The starting design was a 70-residue minibinder with a short strand and three helices, lying across the β-sheet of its target, the small ribosomal subunit protein bS6.

Target sequence: MLPRRHFVRSYETIVVLDAGLEEEPIEQEVNAIEQIITSHSSGEMVDTERWGNRKLSYEMNDKRQGYYTLFRFNSEPDVLDELTRAFKLNENVLRHIIKRVKQHQVANQIEADKQKTEGKES

Starting design: GDEEEVEVVEMEDDKLSYQILYMLLQWRAFRREARERGVEITPEERDRFLDRQIEAFPAGKAEVERLLAQ

In silico complex, binder last:
């Protein structure tokens, strides 16, 4: 008998780290996040994109810069609670968002653009 | 069609900060899908995409564009 369902989904998260961190502590933070994901039996990293330091035109949390990293991964949803807890407890994480990847956004936009134009003309 | 609902896990209570990250994430996913499909995205198509994601937040869109330019 199958003991449980397998609902592996695609996720992306942007994590903004304190830009005052040196390169090695930043790499340690990025690696720790990857380890949380891969420590789950269904967790698999797809890609890690380091965007680097970015300046905000508006200061947030008394910081004008952050180090932005995008993580793309596949996992069952149970990893989300651990990631969320880790981000909230980590004083070096200024901001984060986790989102499930939506399929067909490009095709949907093309179709929506055609329907809007065609509907107006008809 | 859109076979799966978008699930947004919000961990940030600053509306503008959240909107900026949300739009960045949506834009990156959109670009990646376009690359996978062999579709080039024009500046006009980018603008329409961003407008559809968060229509009422011009400051958020401007900040996203500024961050992407860096």
């Amino acid at each position: 008998m199958l003991p449980r369902r397998h609902f592996v989904r695609s996720y992306e998260t942007i994590v903004v780290l304190d830009a005052g961190l040196e390169e090695e502590p930043i790499e340690q933070e990025v690696n720790a996040i990857e380890q949380i994901i891969t420590s789950h039996s269904s967790g698999e990293m797809v890609d890690t994109e380091r965007w680097g330091n970015r300046k905000l035109s508006y200061e947030m949390n008394d910081k004008r810069q952050g180090y932005y990293t995008l993580f793309r991964f596949n996992s069952e949803p149970d990893v989300l609670d651990e990631l969320t807890r880790a981000f909230k407890l980590n004083e070096n994480v200024l901001r984060h968002i986790i989102k499930r990847v939506k399929q067909h956004q490009v095709a949907n936009q093309i179709e929506a653009d055609k329907q809007k134009t065609e509907g107006k003309e008809s | 069609g859109d076979e799966e609902e978008v699930e947004v896990v919000e961990m940030e209570d600053d509306k503008l900060s959240y909107q900026i990250l949300y739009m960045l994430l949506q834009w990156r996913a959109f670009r990646r899908e376009a690359r996978e499909r062999g579709v080039e995205i024009t500046p006009e198509e980018r603008d329409r995409f961003l407008d559809r994601q968060i229509e009422a937040f011009p400051a958020g869109k401007a900040e996203v564009e500024r961050l992407l330019a860096q």

Binder helix 1 covered the sheet, with L21 and L25 against target side chains including I14 and I97, and R28 and R32 paired with target E49 and E12. Its far end and helix 2 met the target's C-terminal helix, while helix 3 and the tail ran along target residues 54 to 57. Nothing here was measured: the structures were computed, and each substitution's effect was inferred from how the modelled interface was rated. Each round began from the best design so far, the template.

The first round combined Q26S in helix 1 with R66M in helix 3, and predicted engagement was comparable to the template's. The shorter serine lost the hydrogen bond to target K99 and only grazed it. Methionine stayed against target L56 and S57 but could not replace arginine's hydrogen bond to the K55 backbone. Neither bond seemed essential, and the template stood.

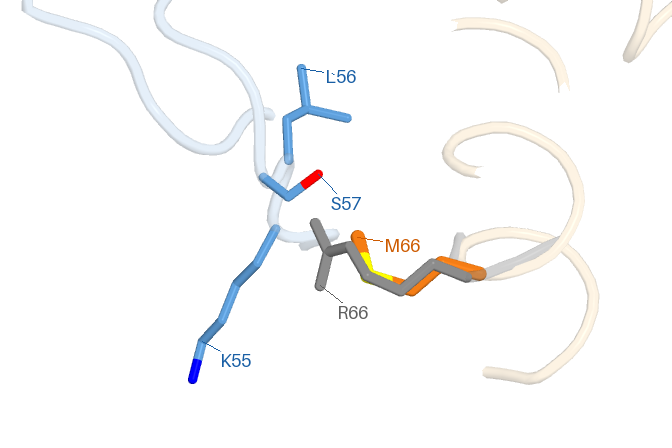
R66M beside target K55, L56 and S57, with the old side chain gray, the new one orange and target residues blue. Here and below, any dashes link polar atoms that lie close in one sampled model; some don't hold up in repeat predictions, and the text doesn't count them.

R37I, in helix 1, was predicted to be binding-neutral. Arginine had hydrogen-bonded to target H104 and leaned on V106. Isoleucine kept only the V106 contact, which suits a nonpolar side chain, so the hydrogen bond apparently contributed little. The substitution was not kept.

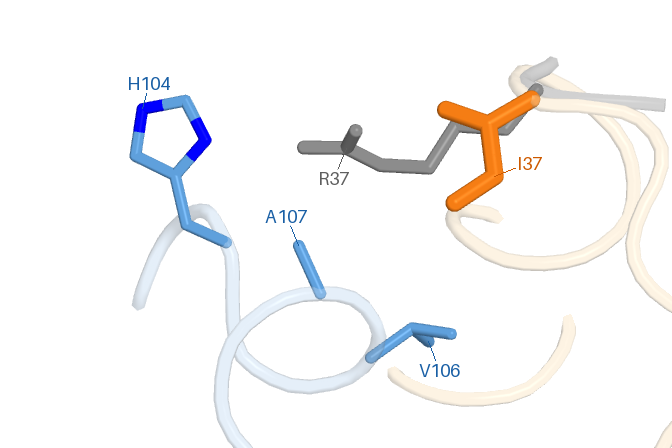
R37I with target H104, V106 and A107.

With F30L in helix 1 and E45K in helix 2, the binder appeared in the model to bind less tightly. F30 had rested against target Q105, V106 and Q109, and the backbone of E45 had hydrogen-bonded to Q109. The variant could not be placed reliably, so its contacts were unknown. Losing the aromatic ring or reversing the charge could each have been responsible, and both were discarded.

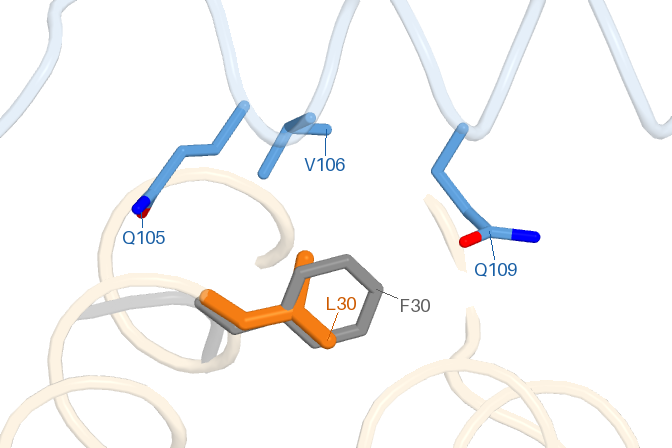
F30L with target Q105, V106 and Q109.

Given E7M, in the loop before the binder's strand, the hold on the target was expected to stay much the same. Glutamate had only brushed target Y11, I98 and K99, and methionine found no consistent partner. Elsewhere, binder Y18 left target I97 and binder R66 rearranged, with little net effect. The template was unchanged.

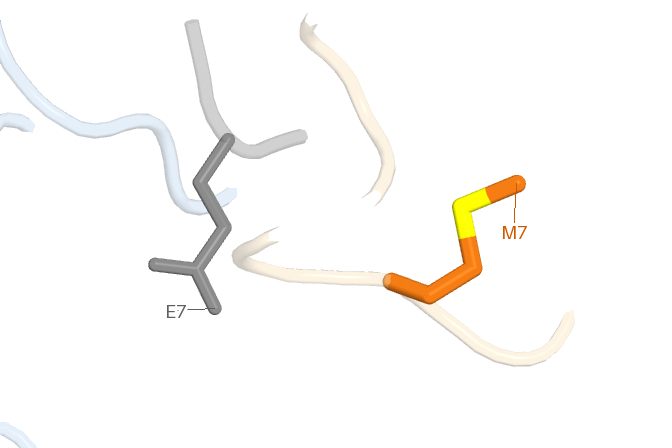
E7M, with the old binder overlaid on the new pose and no target residue near enough to draw.

The variant carrying E10G in the strand and G60A in helix 3 made a stronger predicted interaction than the template. E10 had lacked a lasting contact, whereas glycine came just within reach of target H96 and I97, and binder V8 settled against I97. Position 60 had no regular partner before or after, though alanine generally stabilizes a helix better than glycine. The round could not separate the two effects, and both substitutions entered the template.

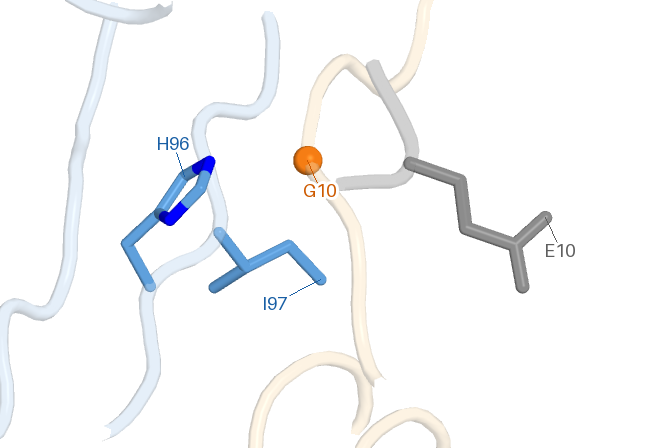
E10G with target H96 and I97.

K15P, at the start of helix 1, improved predicted engagement. Neither lysine nor proline made a persistent contact, but the neighbouring binder D14 now lay against target M60. Proline fits well in the first turn of a helix and may have steadied the backbone there. It was carried forward.

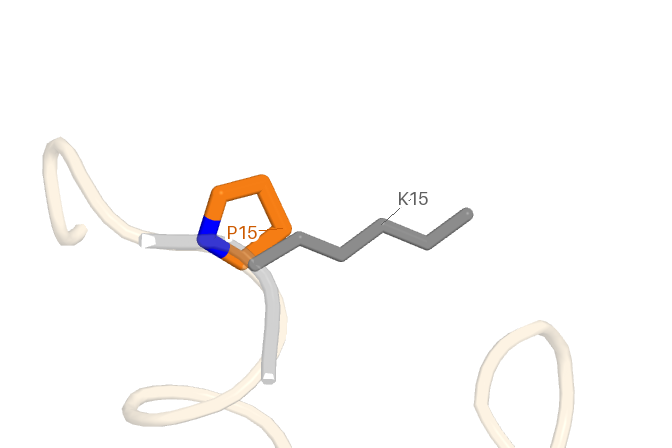
K15P, with no target residue near enough to draw.

R32K, in helix 1, was a predicted loss for binding. Arginine had formed a salt bridge with target E12 despite lying near the positive R72. Lysine stayed against R72 but missed E12, and the bridge from binder R52 to target D113 also went. Charge alone was apparently insufficient, perhaps because E12 needed arginine's longer reach and broader hydrogen-bonding group. The template kept R32.

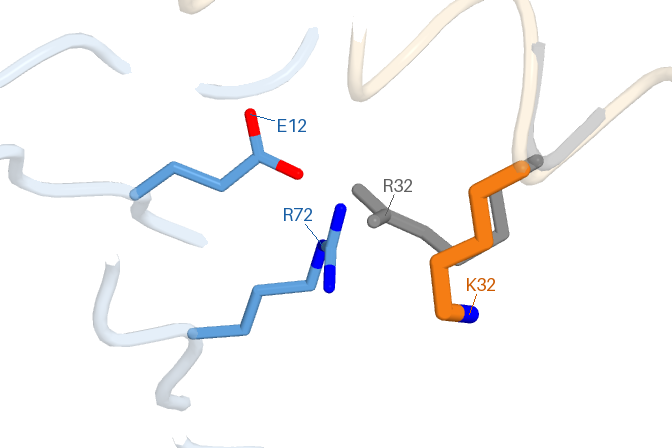
R32K with target E12 and R72.

With V39I in the loop after helix 1 and R48D in helix 2, the modelled binder appeared to bind about as tightly. Valine had skimmed target V106 and I110, whereas the larger isoleucine sat against I110 and K114. Aspartate gave up arginine's salt bridge to target D113. A gain and a loss may have cancelled, or neither may have mattered much. The pair was set aside.

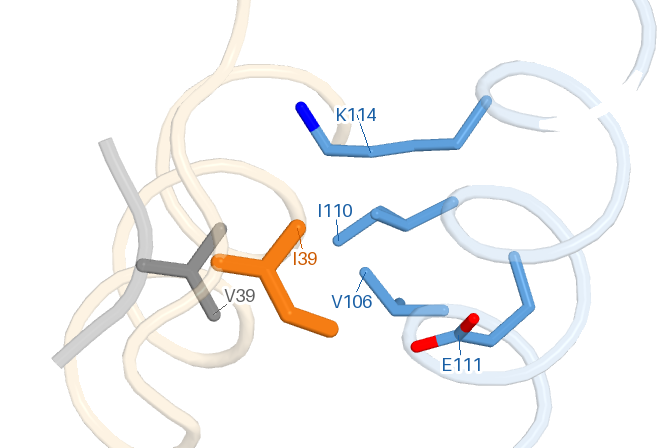
V39I with target V106, I110, E111 and K114.

Once I54A was present in helix 2, the binder's hold was predicted to tighten. Neither side chain had a stable contact with the target. Binder S17 gained a hydrogen bond to target Y58, while binder D14 and F49 lost their contacts with target M60 and Q109. The same shifts had occurred in the previous round without benefit, so the contacts did not explain the gain. A54 joined the template.

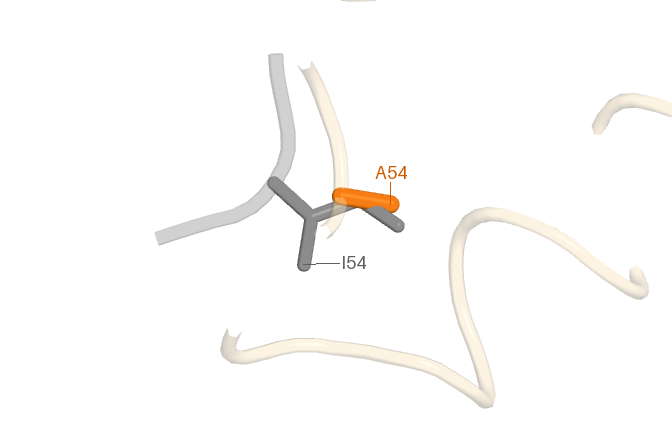
I54A, with no target residue near enough to draw.

The Q70L variant, altered at the binder's C-terminus, lost predicted strength against the template. Glutamine had lain along target R54 and K55 and hydrogen-bonded to the K55 backbone. Leucine retained only the R54 contact, and the backbone hydrogen bond from binder L67 to R54 disappeared too. This stretch of the target seemed to favor a polar partner, and Q70 stayed.

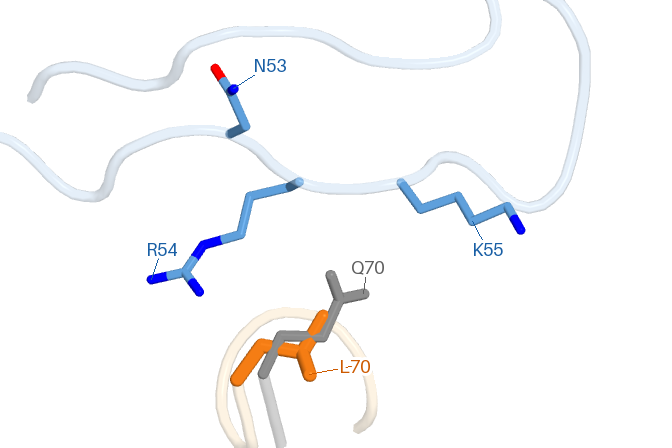
Q70L with target N53, R54 and K55.

L21A, in helix 1, sharply reduced predicted engagement. Leucine had nestled among target I14, V16, Y68, R95, H96 and I97, at the centre of the covered sheet. With alanine, no dependable binding arrangement emerged. A methyl group could hardly fill that largely hydrophobic space, which suggested that the leucine anchored the whole helix. It was retained.

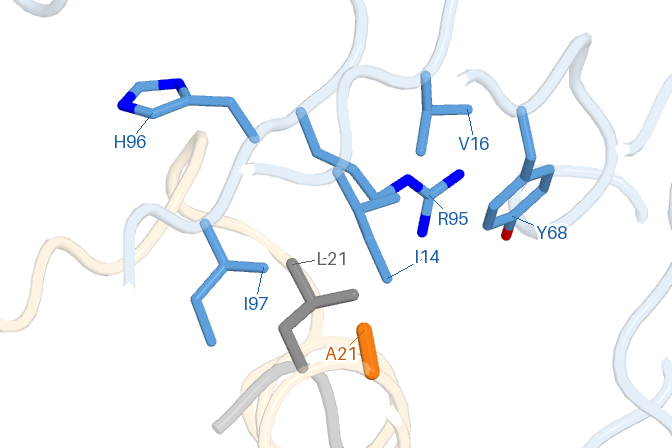
L21A with target I14, V16, Y68, R95, H96 and I97.

R66Q, in helix 3, was computed to be neutral for binding. By now the arginine only grazed target K55 and S57, and glutamine made no regular contact. The salt bridge between binder D14 and target R95 also vanished without evident cost. Together with the earlier methionine, this pointed to a tolerant position 66. The template did not change.

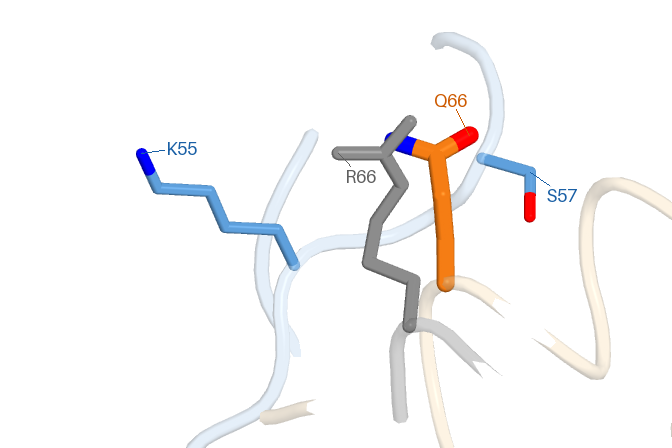
R66Q with target K55 and S57.

With V6A in the N-terminal loop and L68G in helix 3, the binder appeared in the prediction to bind far less tightly. Alanine lost valine's contact with target K99. Position 68 had no consistent partner in either form, yet binder Q70 lost its hydrogen bond to the target K55 backbone, and binder R28 left target L70. Glycine may have loosened the end of helix 3, although V6A could have shared the blame. Neither was kept.

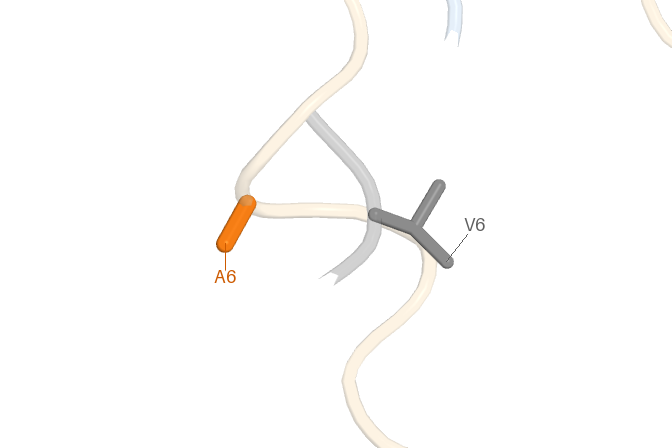
V6A, with the old binder overlaid on the new pose and no target residue near enough to draw.

Given D2E near the N-terminus and A62E in helix 3, the predicted hold stayed about level. Neither position engaged the target before or after. Along the target's C-terminal helix, binder R48 lost its salt bridge to D113 and binder R52 its hydrogen bond to Q109, while binder R37 picked up A107. That edge seemed able to rearrange cheaply, and the template stood.

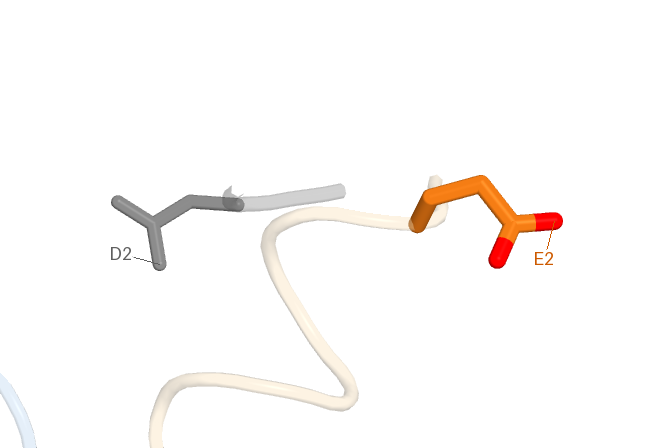
D2E, with the old binder overlaid on the new pose and no target residue near enough to draw.

The G10E variant, which restored the strand's original glutamate, kept the predicted strength of the template. Glycine had been marginally in touch with target H96 and I98, and glutamate again had no settled partner. This hinted that G60A had supplied the earlier gain, though the template had since changed at other positions. G10 remained.

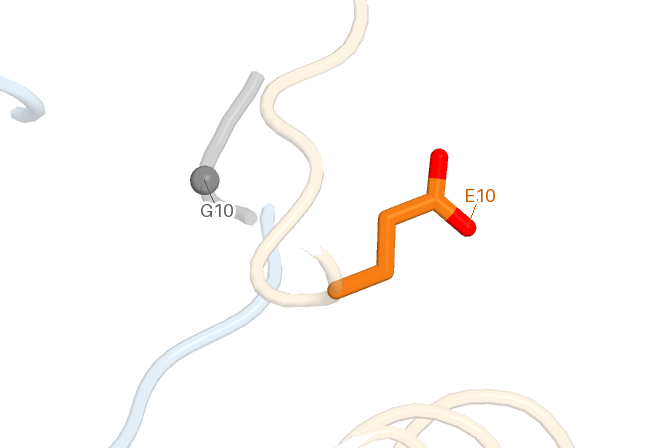
G10E, with the old binder overlaid on the new pose and no target residue near enough to draw.

E63F, in helix 3, reduced predicted engagement. Glutamate had lain against target S57 and Y58, hydrogen-bonding to both the backbone and the side chain of S57. Phenylalanine spread over L56, S57 and Y58 but could form neither bond, and binder L21 slipped from target V16. The extra nonpolar contact probably did not repay the lost polar ones, and E63 was kept.

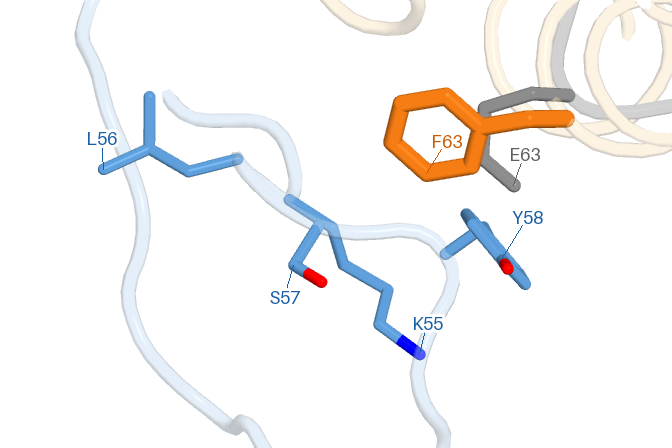
E63F with target K55, L56, S57 and Y58.

L68A, this time a lone change in helix 3, was a predicted loss for binding. Neither residue held a contact with the target, but as with glycine, binder Q70 lost its bond to the target K55 backbone, here bonding to R54 instead. Since alanine favors helices, flexibility alone was an unlikely explanation. More plausibly, leucine's bulk supported the binder's fold and positioned its tail. L68 stayed.

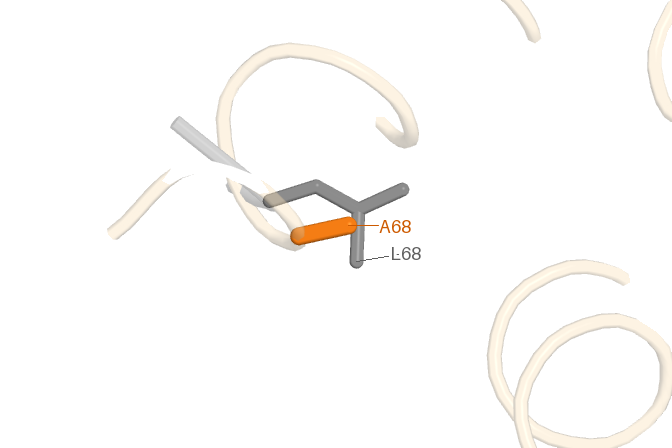
L68A, with no target residue near enough to draw.

With E36R in helix 1, the modelled binder appeared to bind more tightly. Glutamate had had no steady partner, and arginine merely brushed target Q103. The larger changes were nearby: binder F30 left target Q105 and V106 for I110, and binder E33 also reached I110 while losing its bond to the H104 backbone. Binder M11 gained contact with target H96 as well. The benefit may have come from reseating against the target's C-terminal helix, and R36 entered the template.

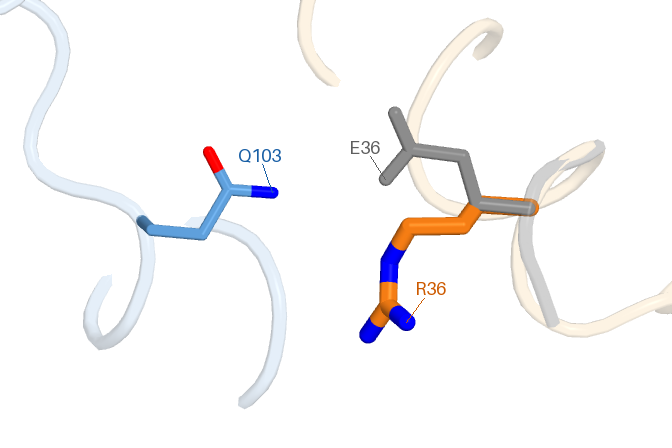
E36R with target Q103.

With V9A in the binder's strand, the hold was predicted to remain about the same. Valine had rested on target I98 and paired with it backbone to backbone, whereas alanine touched K88 instead. Binder E7 lost its backbone bond to target R100 and its salt bridge to K102. The strand pairing thus seemed dispensable in this setting, but nothing was gained and V9 was retained.

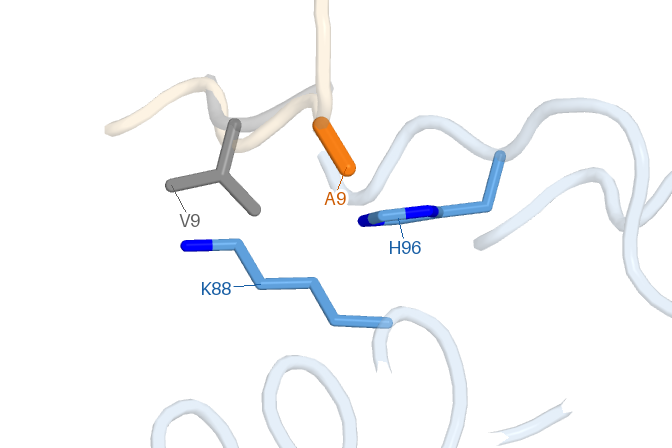
V9A with target K88 and H96, the old binder overlaid on the new pose.

The best design overall carried E10G, K15P, E36R, I54A and G60A. Its predicted binding was far better than the start's, and its interface was modelled with confidence.

Final design: GDEEEVEVVGMEDDPLSYQILYMLLQWRAFRREARRRGVEITPEERDRFLDRQAEAFPAAKAEVERLLAQ

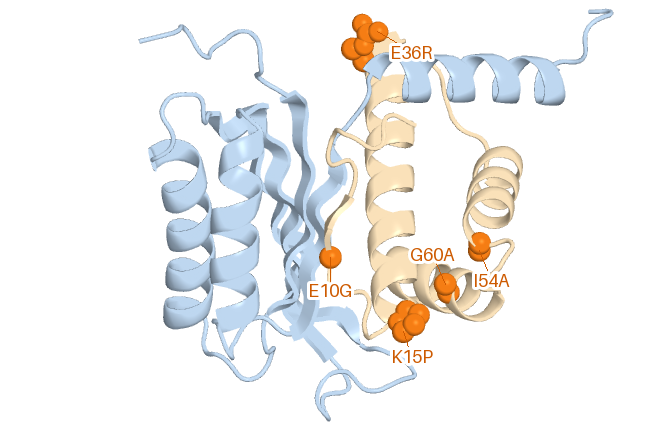
The whole final complex, with the target pale blue, the binder pale orange and side chains that differ from the start as orange spheres.

The predictions favor a binder that covers the target's sheet with a hydrophobic helix face. Above all, position 21 needs a substantial nonpolar side chain such as leucine to fill the site around target I14, V16 and I97. Binder Y18, Y22, L24 and L25 surround it, though they were not varied. At the rim, the models favor specific polar groups: arginine at 32 for target E12, glutamate at 63 for target S57, and glutamine at 70 for the target K55 backbone. F30, against the target's C-terminal helix, is sensible to keep, although it was changed only alongside E45.

Away from the main contacts, the predictions favor proline at 15, arginine at 36, alanine at 54, leucine at 68 and possibly alanine at 60, probably for their effects on the binder's shape and seating. Positions 7, 9, 10, 37 and 66 tolerated the changes tried. The changes they disfavor are shrinking L21 or L68, exchanging R32 for lysine, and putting hydrophobic side chains where E63 and Q70 hydrogen-bond to the target.